The target is D-arabinose 5-phosphate isomerase from Enterobacteriaceae, possibly just one domain of the enzyme. The binder is a 77-residue helical minibinder.

Target sequence: MKKILPAPHPAGALGARLLNKVHHLMRRDDAIPQVALTASVMDAMLELSRTGLGLVAVCDAQQQVQGVFTDGDLRRWLVGGGALTTPVNEAMTTGGTTLQAQSRAIDAKEILMKRKITAAPVVDENGKLTGAINLQDFYQAGII

Starting binder: DDELAKDIAEAYQEFAEYLRENGEWADEENADRVAEEFIEYAEEHFERKGKAANSKEFQRRLRRLADLFRRMIRSDR

Predicted structure:
């Protein structure tokens, strides 16, 4: 006989999940969608395609996030007849929301929900790109 | 390499222009059809240029870009 369906574990499992930090859940290393400021829209499009997260961080030589290039940015660029050879900084969203690697996962998820965005770059205390995360990553880790 | 990426991006841009001129970007119901049409277009484009359309790298990039069309058409405004 199979066990009855598992009940949620709010005291134990939920408590542990409230202590998770963004860096425990985030995409790392070559899984991070990124291009340099010198990149073209074509380079960013290929990175969007390779990583599949729906956004690409656009970074300077010091790994500081200068903007993001999203599926929507690409759609708007192409619908407007823009060339793929154009520098990505002309097509990107300048700035954008970033998350802190050391922040609590639950707090970071709340920021995404409140701002109605599905993904964001993750930076360290010096603003250097160190990861990326989307809402599905929180869900997969059991953070509602 | 650079030449393969340029050729595929050219095909992608030409197909995107077709979608723009025919107003097909707004229809989520079309996303899978559009992705399949892009694959077919890109393979024909390469064959007309006398290039092999069956390399593993070409096919990998082509499938990933077809998936990108699906995502863009389905993206929320």
């Amino acid at each position: 006989m199979k066990k009855i369906l598992p009940a949620p574990h709010p005291a134990g499992a939920l408590g542990a999940r409230l202590l998770n930090k963004v860096h425990h859940l985030m995409r790392r290393d070559d899984a991070i969608p990124q291009v340099a400021l010198t990149a073209s829209v074509m380079d960013a499009m290929l990175e969007l395609s390779r990583t599949g997260l729906g956004l690409v961080a656009v970074c300077d030589a010091q790994q500081q996030v200068q903007g993001v290039f999203t599926d929507g940015d690409l759609r708007r660029w192409l619908v407007g007849g823009g060339a793929l050879t154009t520098p990505v900084n002309e097509a990107m969203t300048t700035g954008g929301t970033t998350l802190q690697a050391q922040s609590r996962a639950i707090d970071a998820k709340e920021i995404l929900m409140k701002r109605k965005i599905t993904a964001a770059p993750v930076v360290d205390e010096n603003g250097k790109l160190t990861g990326a995360i989307n809402l599905q990553d929180f869900y997969q880790a059991g953070i509602i | 390499d650079d030449e393969l990426a340029k050729d595929i991006a050219e095909a992608y841009q030409e197909f995107a222009e077709y979608l723009r001129e025919n107003g097909e970007w707004a229809d989520e119901e079309n996303a899978d059809r559009v992705a399949e049409e892009f694959i077919e277009y890109a393979e024909e484009h390469f064959e007309r240029k006398g290039k092999a359309a069956n390399s593993k790298e070409f096919q990998r990039r082509l499938r990933r870009l077809a998936d990108l069309f699906r995502r863009m058409i389905r993206s929320d405004r």

The target's site is a mostly helical, hydrophobic patch formed by Met42, Met45, Leu48, Leu74, Leu78, Val79 and Leu84, alongside polar Ser49 and charged Asp71 and Arg75. The binder meets it with helix 1, helix 3 and a loop carrying Trp25.

Every structure and binding change here is computed, with no measurement to confirm it. Each round makes its swaps in the best design so far and is judged against that design.

## Round 1: Positions 9, 13, 20 and 71

Would passing over Ala9Ser, Gln13His, Arg20Tyr and Arg71Gln, made together, mean missing a better binder?

Result: No, predicted binding falls sharply. The variant cannot be placed reliably, so its contacts are unknown. Neutral glutamine cannot reproduce the salt bridge from binder Arg71 to target Asp71, but any of the swaps could share the blame.

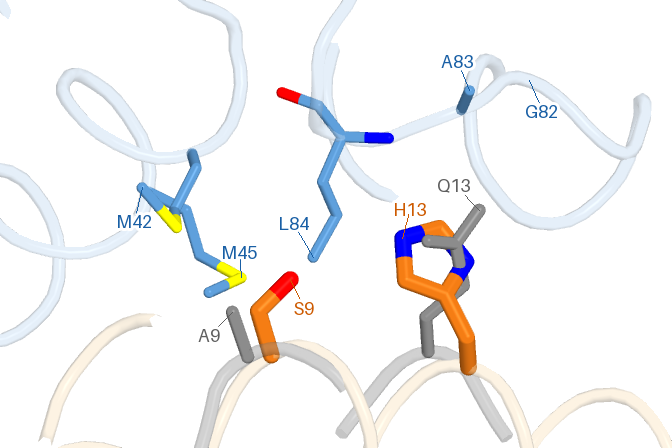
Gln13His and Ala9Ser are overlaid on the earlier pose, with old side chains gray, new ones orange, and target residues including Met42, Gly82 and Leu84 blue. These views use one predicted model apiece and draw its polar contacts as dashes; the description keeps to bonds found in a majority of the models.

## Round 2: Position 9

Is Ala9Phe likely to hurt the interaction?

Result: Yes, the prediction is far worse. Alanine's methyl group rests against target Met42, while the phenylalanine variant finds no convincing position. There may be too little room for a ring.

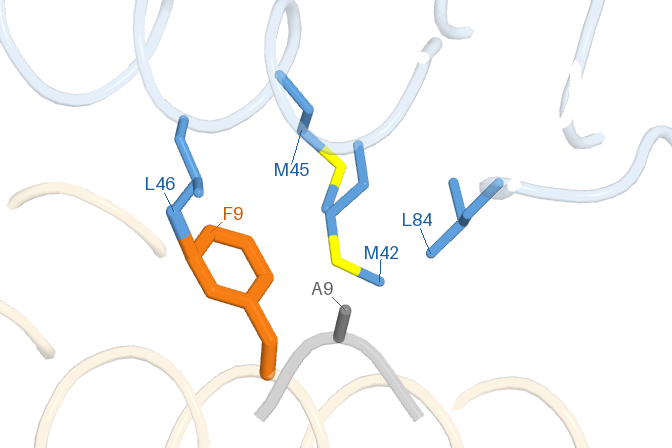
Ala9Phe is shown with target Met42, Met45, Leu46 and Leu84.

## Round 3: Position 13

Does Gln13Tyr improve affinity?

Result: No, predicted affinity drops steeply. Like glutamine, tyrosine touches target Leu84 and hydrogen-bonds to the backbone of target Gly82, and it also reaches target Leu78 and Ala83. However, binder Met72 and Ile73 lose their backbone hydrogen bonds to target Arg75. The larger ring may gain local contact by unseating helix 3.

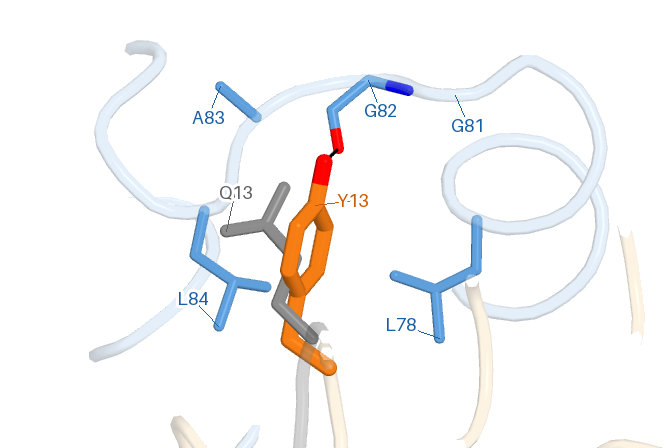
Gln13Tyr is shown with target Leu78, Gly82, Ala83 and Leu84.

## Round 4: Position 73

Should Ile73Leu count as a gain in binding?

Result: No, it is predicted to be neutral and is not kept. Either residue hydrogen-bonds to target Arg75 through its own backbone, which may explain why the side chain matters little. Binder Trp25 stops resting against that arginine, at no evident cost.

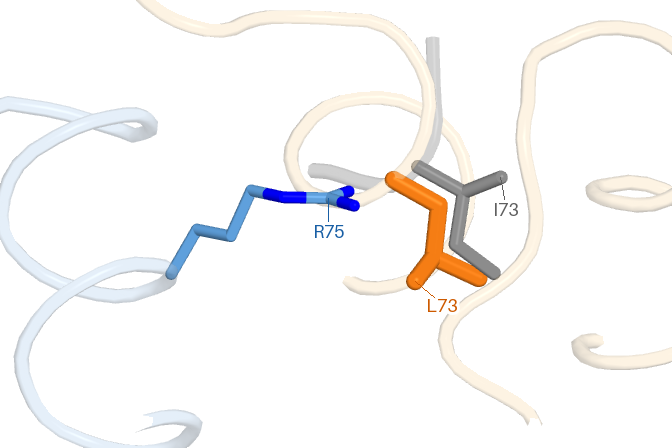
Ile73Leu is shown beside target Arg75.

## Round 5: Positions 20, 64, 68 and 75

Would we miss an improvement by skipping the combination of Arg20Leu, Arg64Pro, Leu68Glu and Ser75Ala?

Result: No, predicted binding declines. The binder shifts: its residue 20 trades target Val79 and Gly81 for Lys116, Ile117 and Thr118, and its residue 68 leaves target Leu48 and Leu74 for a salt bridge with target Lys109. Binder Pro64 and Ala75 make no lasting contact. Proline in a helix and charge on a hydrophobic patch are both plausible causes.

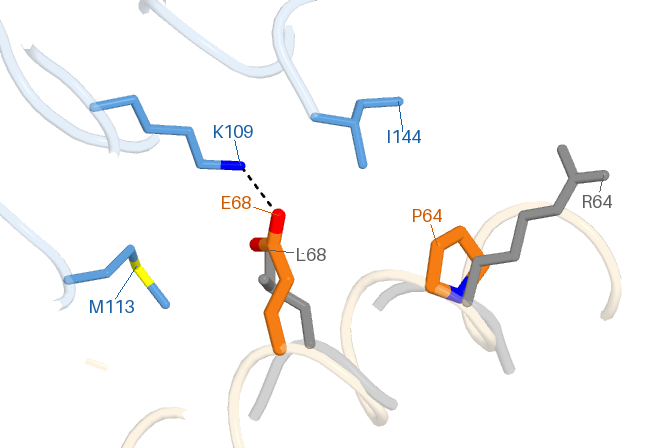
Leu68Glu and Arg64Pro are shown with target Lys109, Met113 and Ile144, with the old binder overlaid on the new pose.

## Round 6: Position 5

Is Ala5Gly likely to weaken binding?

Result: No, it is predicted to help, and it joins the best design so far. Both residues only graze target Leu46, but binder Lys6 now meets target Met42, and binder Ser75 meets target Asp71. Glycine usually destabilizes a helix, yet losing a methyl group here may let the binder settle closer.

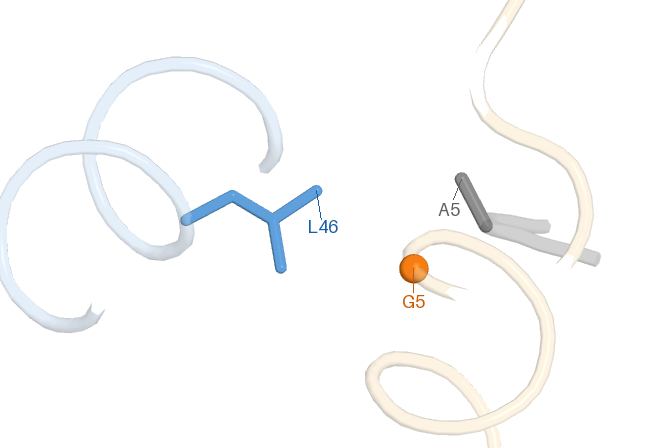
Ala5Gly is shown beside target Leu46.

## Round 7: Position 9

Does Ala9Ile raise affinity for the target?

Result: No, computed affinity is much lower. Isoleucine keeps the contact with target Met42 and adds Met45 and Leu46, but binder Lys6, Ala16 and Arg20 lose their respective contacts with target Met42, Leu78 and Val79. As with phenylalanine, bulk seems the likely problem, here propping helix 1 away from the surface.

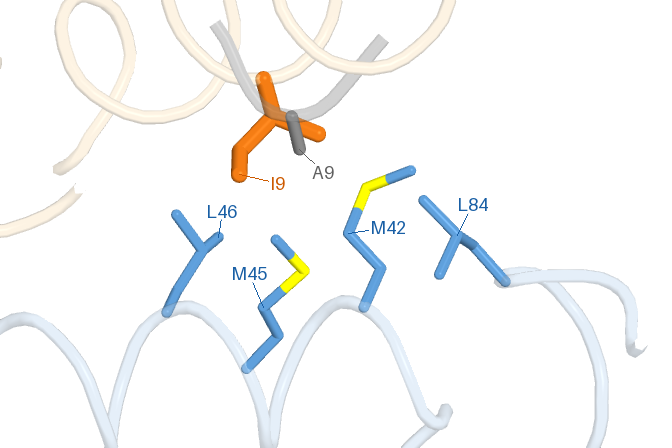
Ala9Ile is shown with target Met42, Met45, Leu46 and Leu84.

## Round 8: Position 12

Is Tyr12Glu a gain-of-binding swap?

Result: No, it brings a large predicted loss. Tyrosine lies against target Met45 and Leu78, whereas the variant has no dependable placement. A carboxylate is costly to remove from water and probably makes a poor substitute for a ring against these greasy side chains.

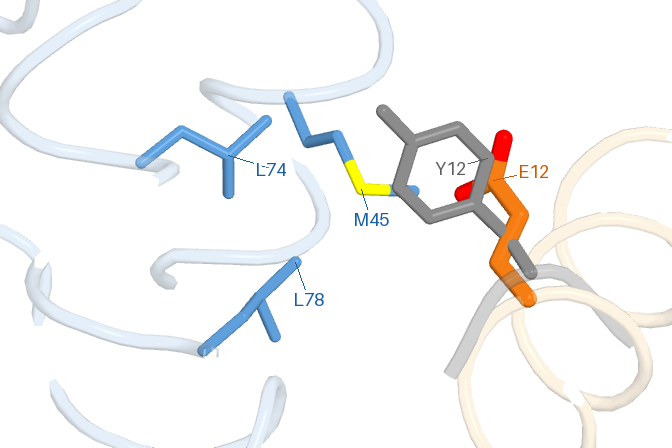
Tyr12Glu is overlaid on the earlier pose near target Met45, Leu74 and Leu78.

## Round 9: Position 8

Would dropping Ile8Leu mean missing a better binder?

Result: Yes, predicted binding improves, so the swap is carried forward. Neither residue holds a contact with the target. Elsewhere, binder Tyr12 gains target Leu74, binder Leu68 gains target Ser49, and binder Gln13 recovers its hydrogen bond to the backbone of target Gly82. Leucine may act indirectly, by adjusting how the binder's helices sit together.

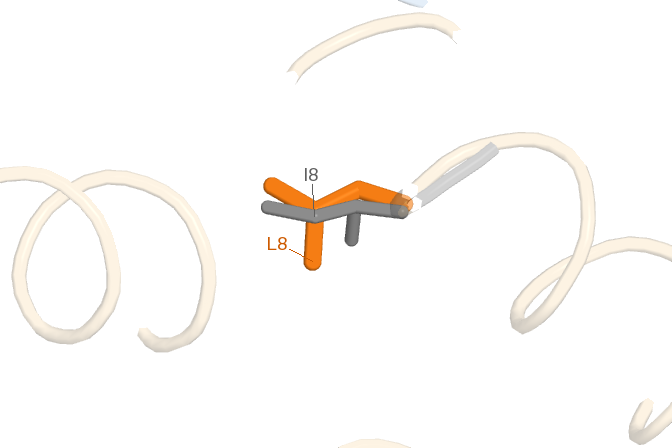
Ile8Leu is shown with no target residue close enough to draw.

## Round 10: Positions 65, 68, 71 and 77

Are Leu65Val, Leu68Tyr, Arg71Tyr and Arg77Trp together likely to harm the interaction?

Result: Yes, the predicted damage is severe. No trustworthy complex emerges. Beforehand, the binder's two leucines cover target Leu48, Ser49 and Leu74 between them, its Arg71 pairs with target Asp71, and its Arg77 brushes target Arg76. Added bulk and the lost charge pair could both matter.

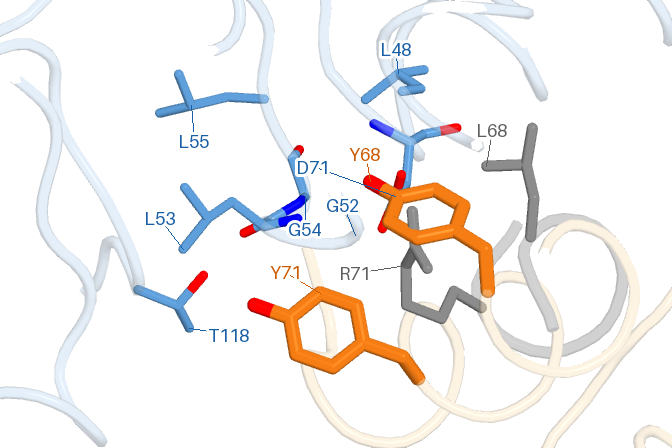
Leu68Tyr and Arg71Tyr are overlaid on the earlier pose near target Leu48, Gly52 and Asp71.

## Round 11: Position 64

Does Arg64Ile strengthen binding?

Result: No, modelled binding is far weaker. Arginine only skims target Ser49 and Arg50, yet the isoleucine variant cannot be positioned with confidence. These light contacts do not explain so large a loss.

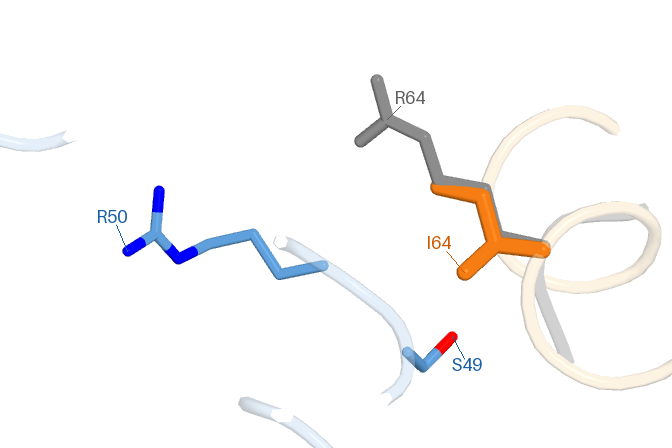
Arg64Ile is overlaid on the earlier pose beside target Ser49 and Arg50.

## Round 12: Position 68

Should Leu68Tyr on its own be considered a gain?

Result: No, it is predicted to lose heavily. Leucine nestles among target Leu48, Ser49 and Leu74, and with tyrosine no clear binding arrangement remains. The longer, rigid side chain probably does not fit. This swap could account for round 10, though that does not clear the others.

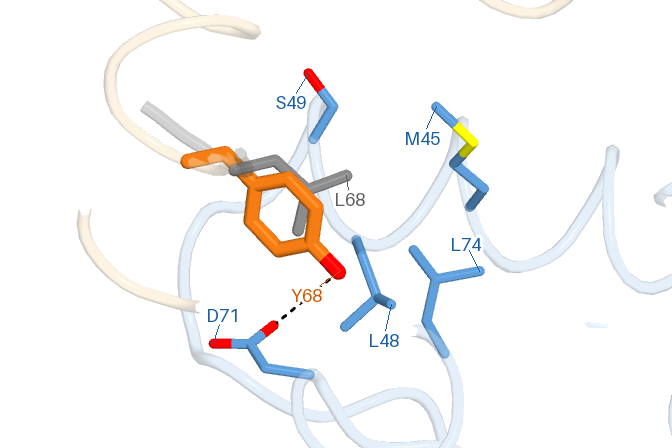
Leu68Tyr is shown with target Leu48, Ser49 and Leu74.

## Round 13: Position 59

Would leaving out Gln59Arg cost us a better binder?

Result: No, predicted binding is about the same, and glutamine stays. Neither side chain consistently reaches the target. Binder Arg71 picks up a hydrogen bond to the backbone of target Leu48, without apparent benefit.

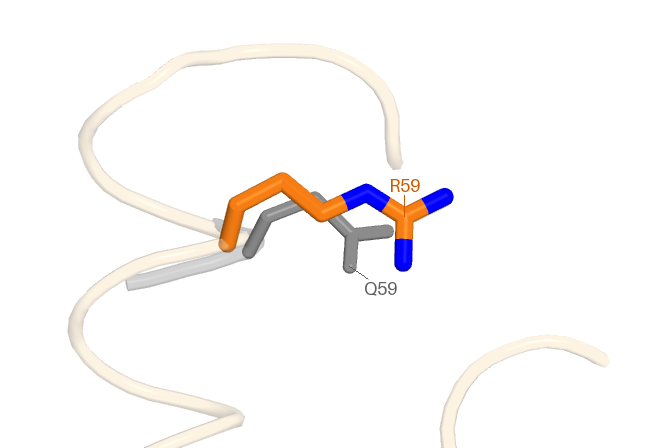
Gln59Arg is shown with no target residue within drawing range.

## Round 14: Position 75

Is Ser75Ala alone likely to hurt?

Result: No, the interaction is expected to hold steady, and the swap is not adopted here. Alanine touches target Asp71 just as serine does, suggesting that the hydroxyl is dispensable. The hydrogen bond from binder Arg71 to target Leu48 appears again.

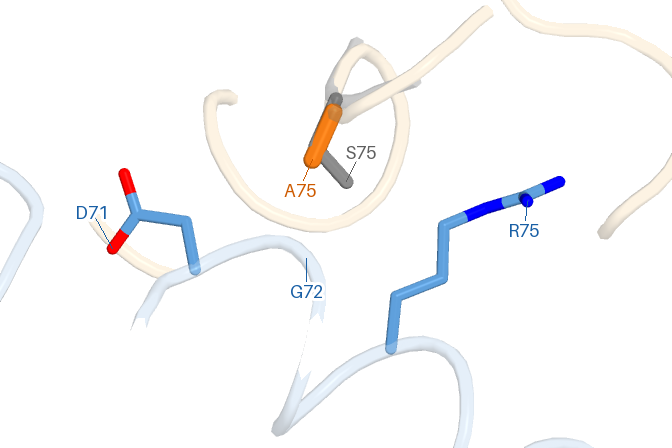
Ser75Ala is shown with target Asp71, Gly72 and Arg75.

## Round 15: Positions 12, 64, 71 and 75

Does combining Tyr12Gln, Arg64Leu, Arg71Gln and Ser75Leu improve affinity?

Result: No, predicted affinity plunges. The variant's placement is too uncertain to read contacts from. It gives up the ring covering target Met45, Leu74 and Leu78, the charge paired with target Asp71, and the arginine that appears sensitive in round 11. No single swap can be blamed.

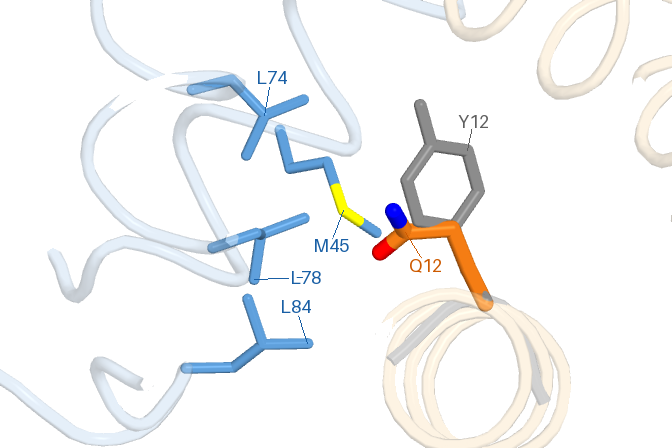
Tyr12Gln is overlaid on the earlier pose near target Met45, Leu74, Leu78 and Leu84.

## Round 16: Position 77

Does Arg77Gln qualify as a gain in binding?

Result: No, the computed effect is neutral, so arginine stays. The binder's terminal residue goes from grazing target Arg76 to grazing target Arg75, and probably contributes little either way.

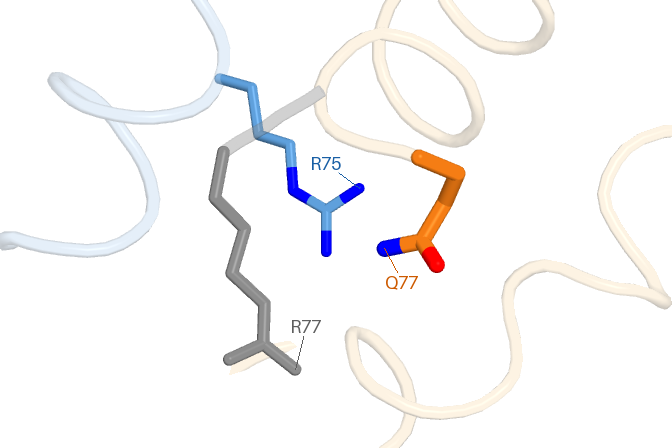
Arg77Gln is shown beside target Arg75, with the old binder overlaid on the new pose.

## Round 17: Positions 5, 9, 12 and 77

Would discarding the set Gly5Ala, Ala9Arg, Tyr12Arg and Arg77Lys mean overlooking a better binder?

Result: No, predicted binding is far poorer. None of the new residues keeps hold of the target. The binder shifts, bringing its Phe15 and Leu19 onto target Leu78 and its Tyr18 onto target Arg75. The arginines probably suit the hydrophobic surface around target Met42 and Met45 badly, although the set also undoes Ala5Gly.

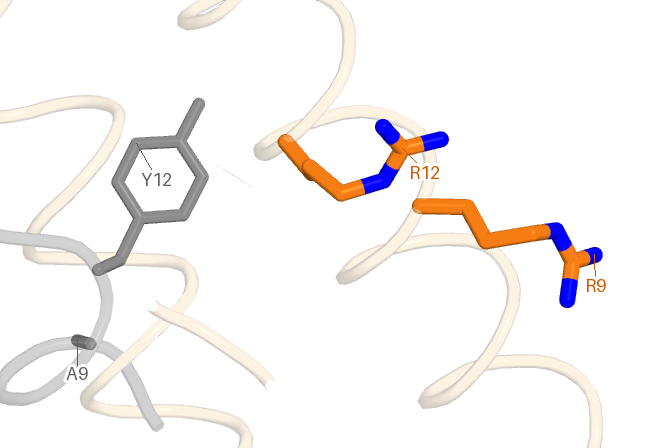
Tyr12Arg and Ala9Arg are shown with the old binder overlaid on the new pose and no target residue near enough to draw.

## Round 18: Positions 52, 72, 73 and 75

Are Ala52Pro, Met72Leu, Ile73Leu and Ser75Ala together likely to hurt the interaction?

Result: No, they are predicted to help, and all four enter the best design so far. Compared with methionine, binder Leu72 keeps target Leu74 and Arg75, trades target Leu78 for Asp71, and adds a hydrogen bond from its backbone to target Arg75. Binder Leu73 loses its equivalent bond, Ala75 lets go of target Asp71, and binder Arg20 gains target Gly81.

Binder position 52 stays off the interface, where proline may stiffen its loop. Ile73Leu and Ser75Ala are each neutral in earlier designs, which hints at the other two swaps but isolates neither.

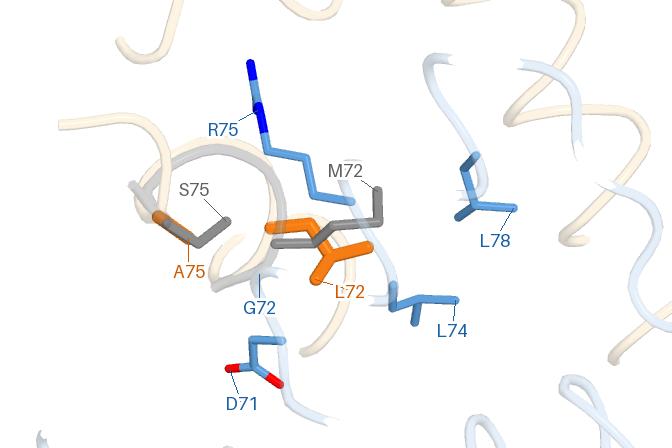
Met72Leu and Ser75Ala are shown with target Asp71, Leu74, Arg75 and Leu78.

## Round 19: Position 72

Does Leu72Val increase affinity?

Result: No, predicted affinity is steady, and leucine stays. Valine preserves the contacts with target Asp71, Leu74 and Arg75, including the backbone hydrogen bond. This position seems to accept more than one aliphatic shape.

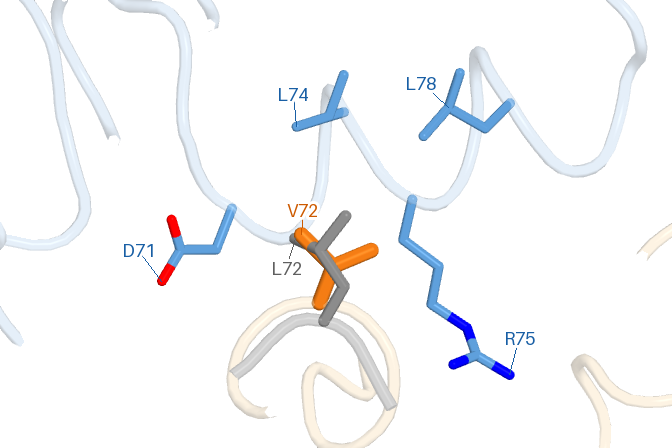
Leu72Val is shown with target Asp71, Leu74, Arg75 and Leu78.

## What this target wants

The best design overall comes from round 18 and is predicted to bind far better than the start. It carries Ala5Gly, Ile8Leu, Ala52Pro, Met72Leu, Ile73Leu and Ser75Ala.

Final binder: DDELGKDLAEAYQEFAEYLRENGEWADEENADRVAEEFIEYAEEHFERKGKPANSKEFQRRLRRLADLFRRLLRADR

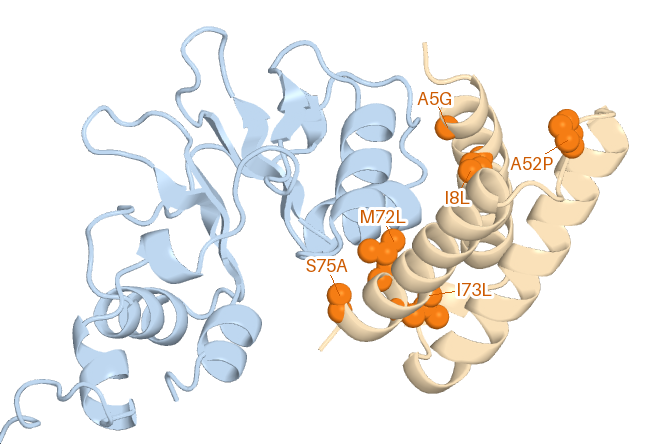
The final complex shows the target in pale blue and the binder in pale orange, with side chains that differ from the start as orange spheres.

On binder helix 1, the predictions favor a small Ala9 against target Met42, an aromatic Tyr12 over target Met45 and Leu78, and glutamine over tyrosine at position 13, beside target Leu84. Binder Gly5 and Leu8 appear to help indirectly. Binder Ala16, Arg20 and Trp25 cover the target's surface around Leu78 and Val79, though none is tested alone.

On helix 3, they favor Leu68 against target Leu74, and leucine or valine at position 72, with its backbone bonded to target Arg75. Binder Leu65 rests on target Ser49 and binder Arg71 pairs with target Asp71, but both are changed only in combinations. Binder Arg64 looks worth keeping despite its faint contacts, while positions 59, 73, 75 and 77 tolerate the single swaps tried.

The predictions argue against extra bulk at binder positions 9, 13 and 68, and against charge facing the middle of the hydrophobic patch. They favor side chains that let both helices sit well, since extra contacts at one position can come with losses across the rest of the interface.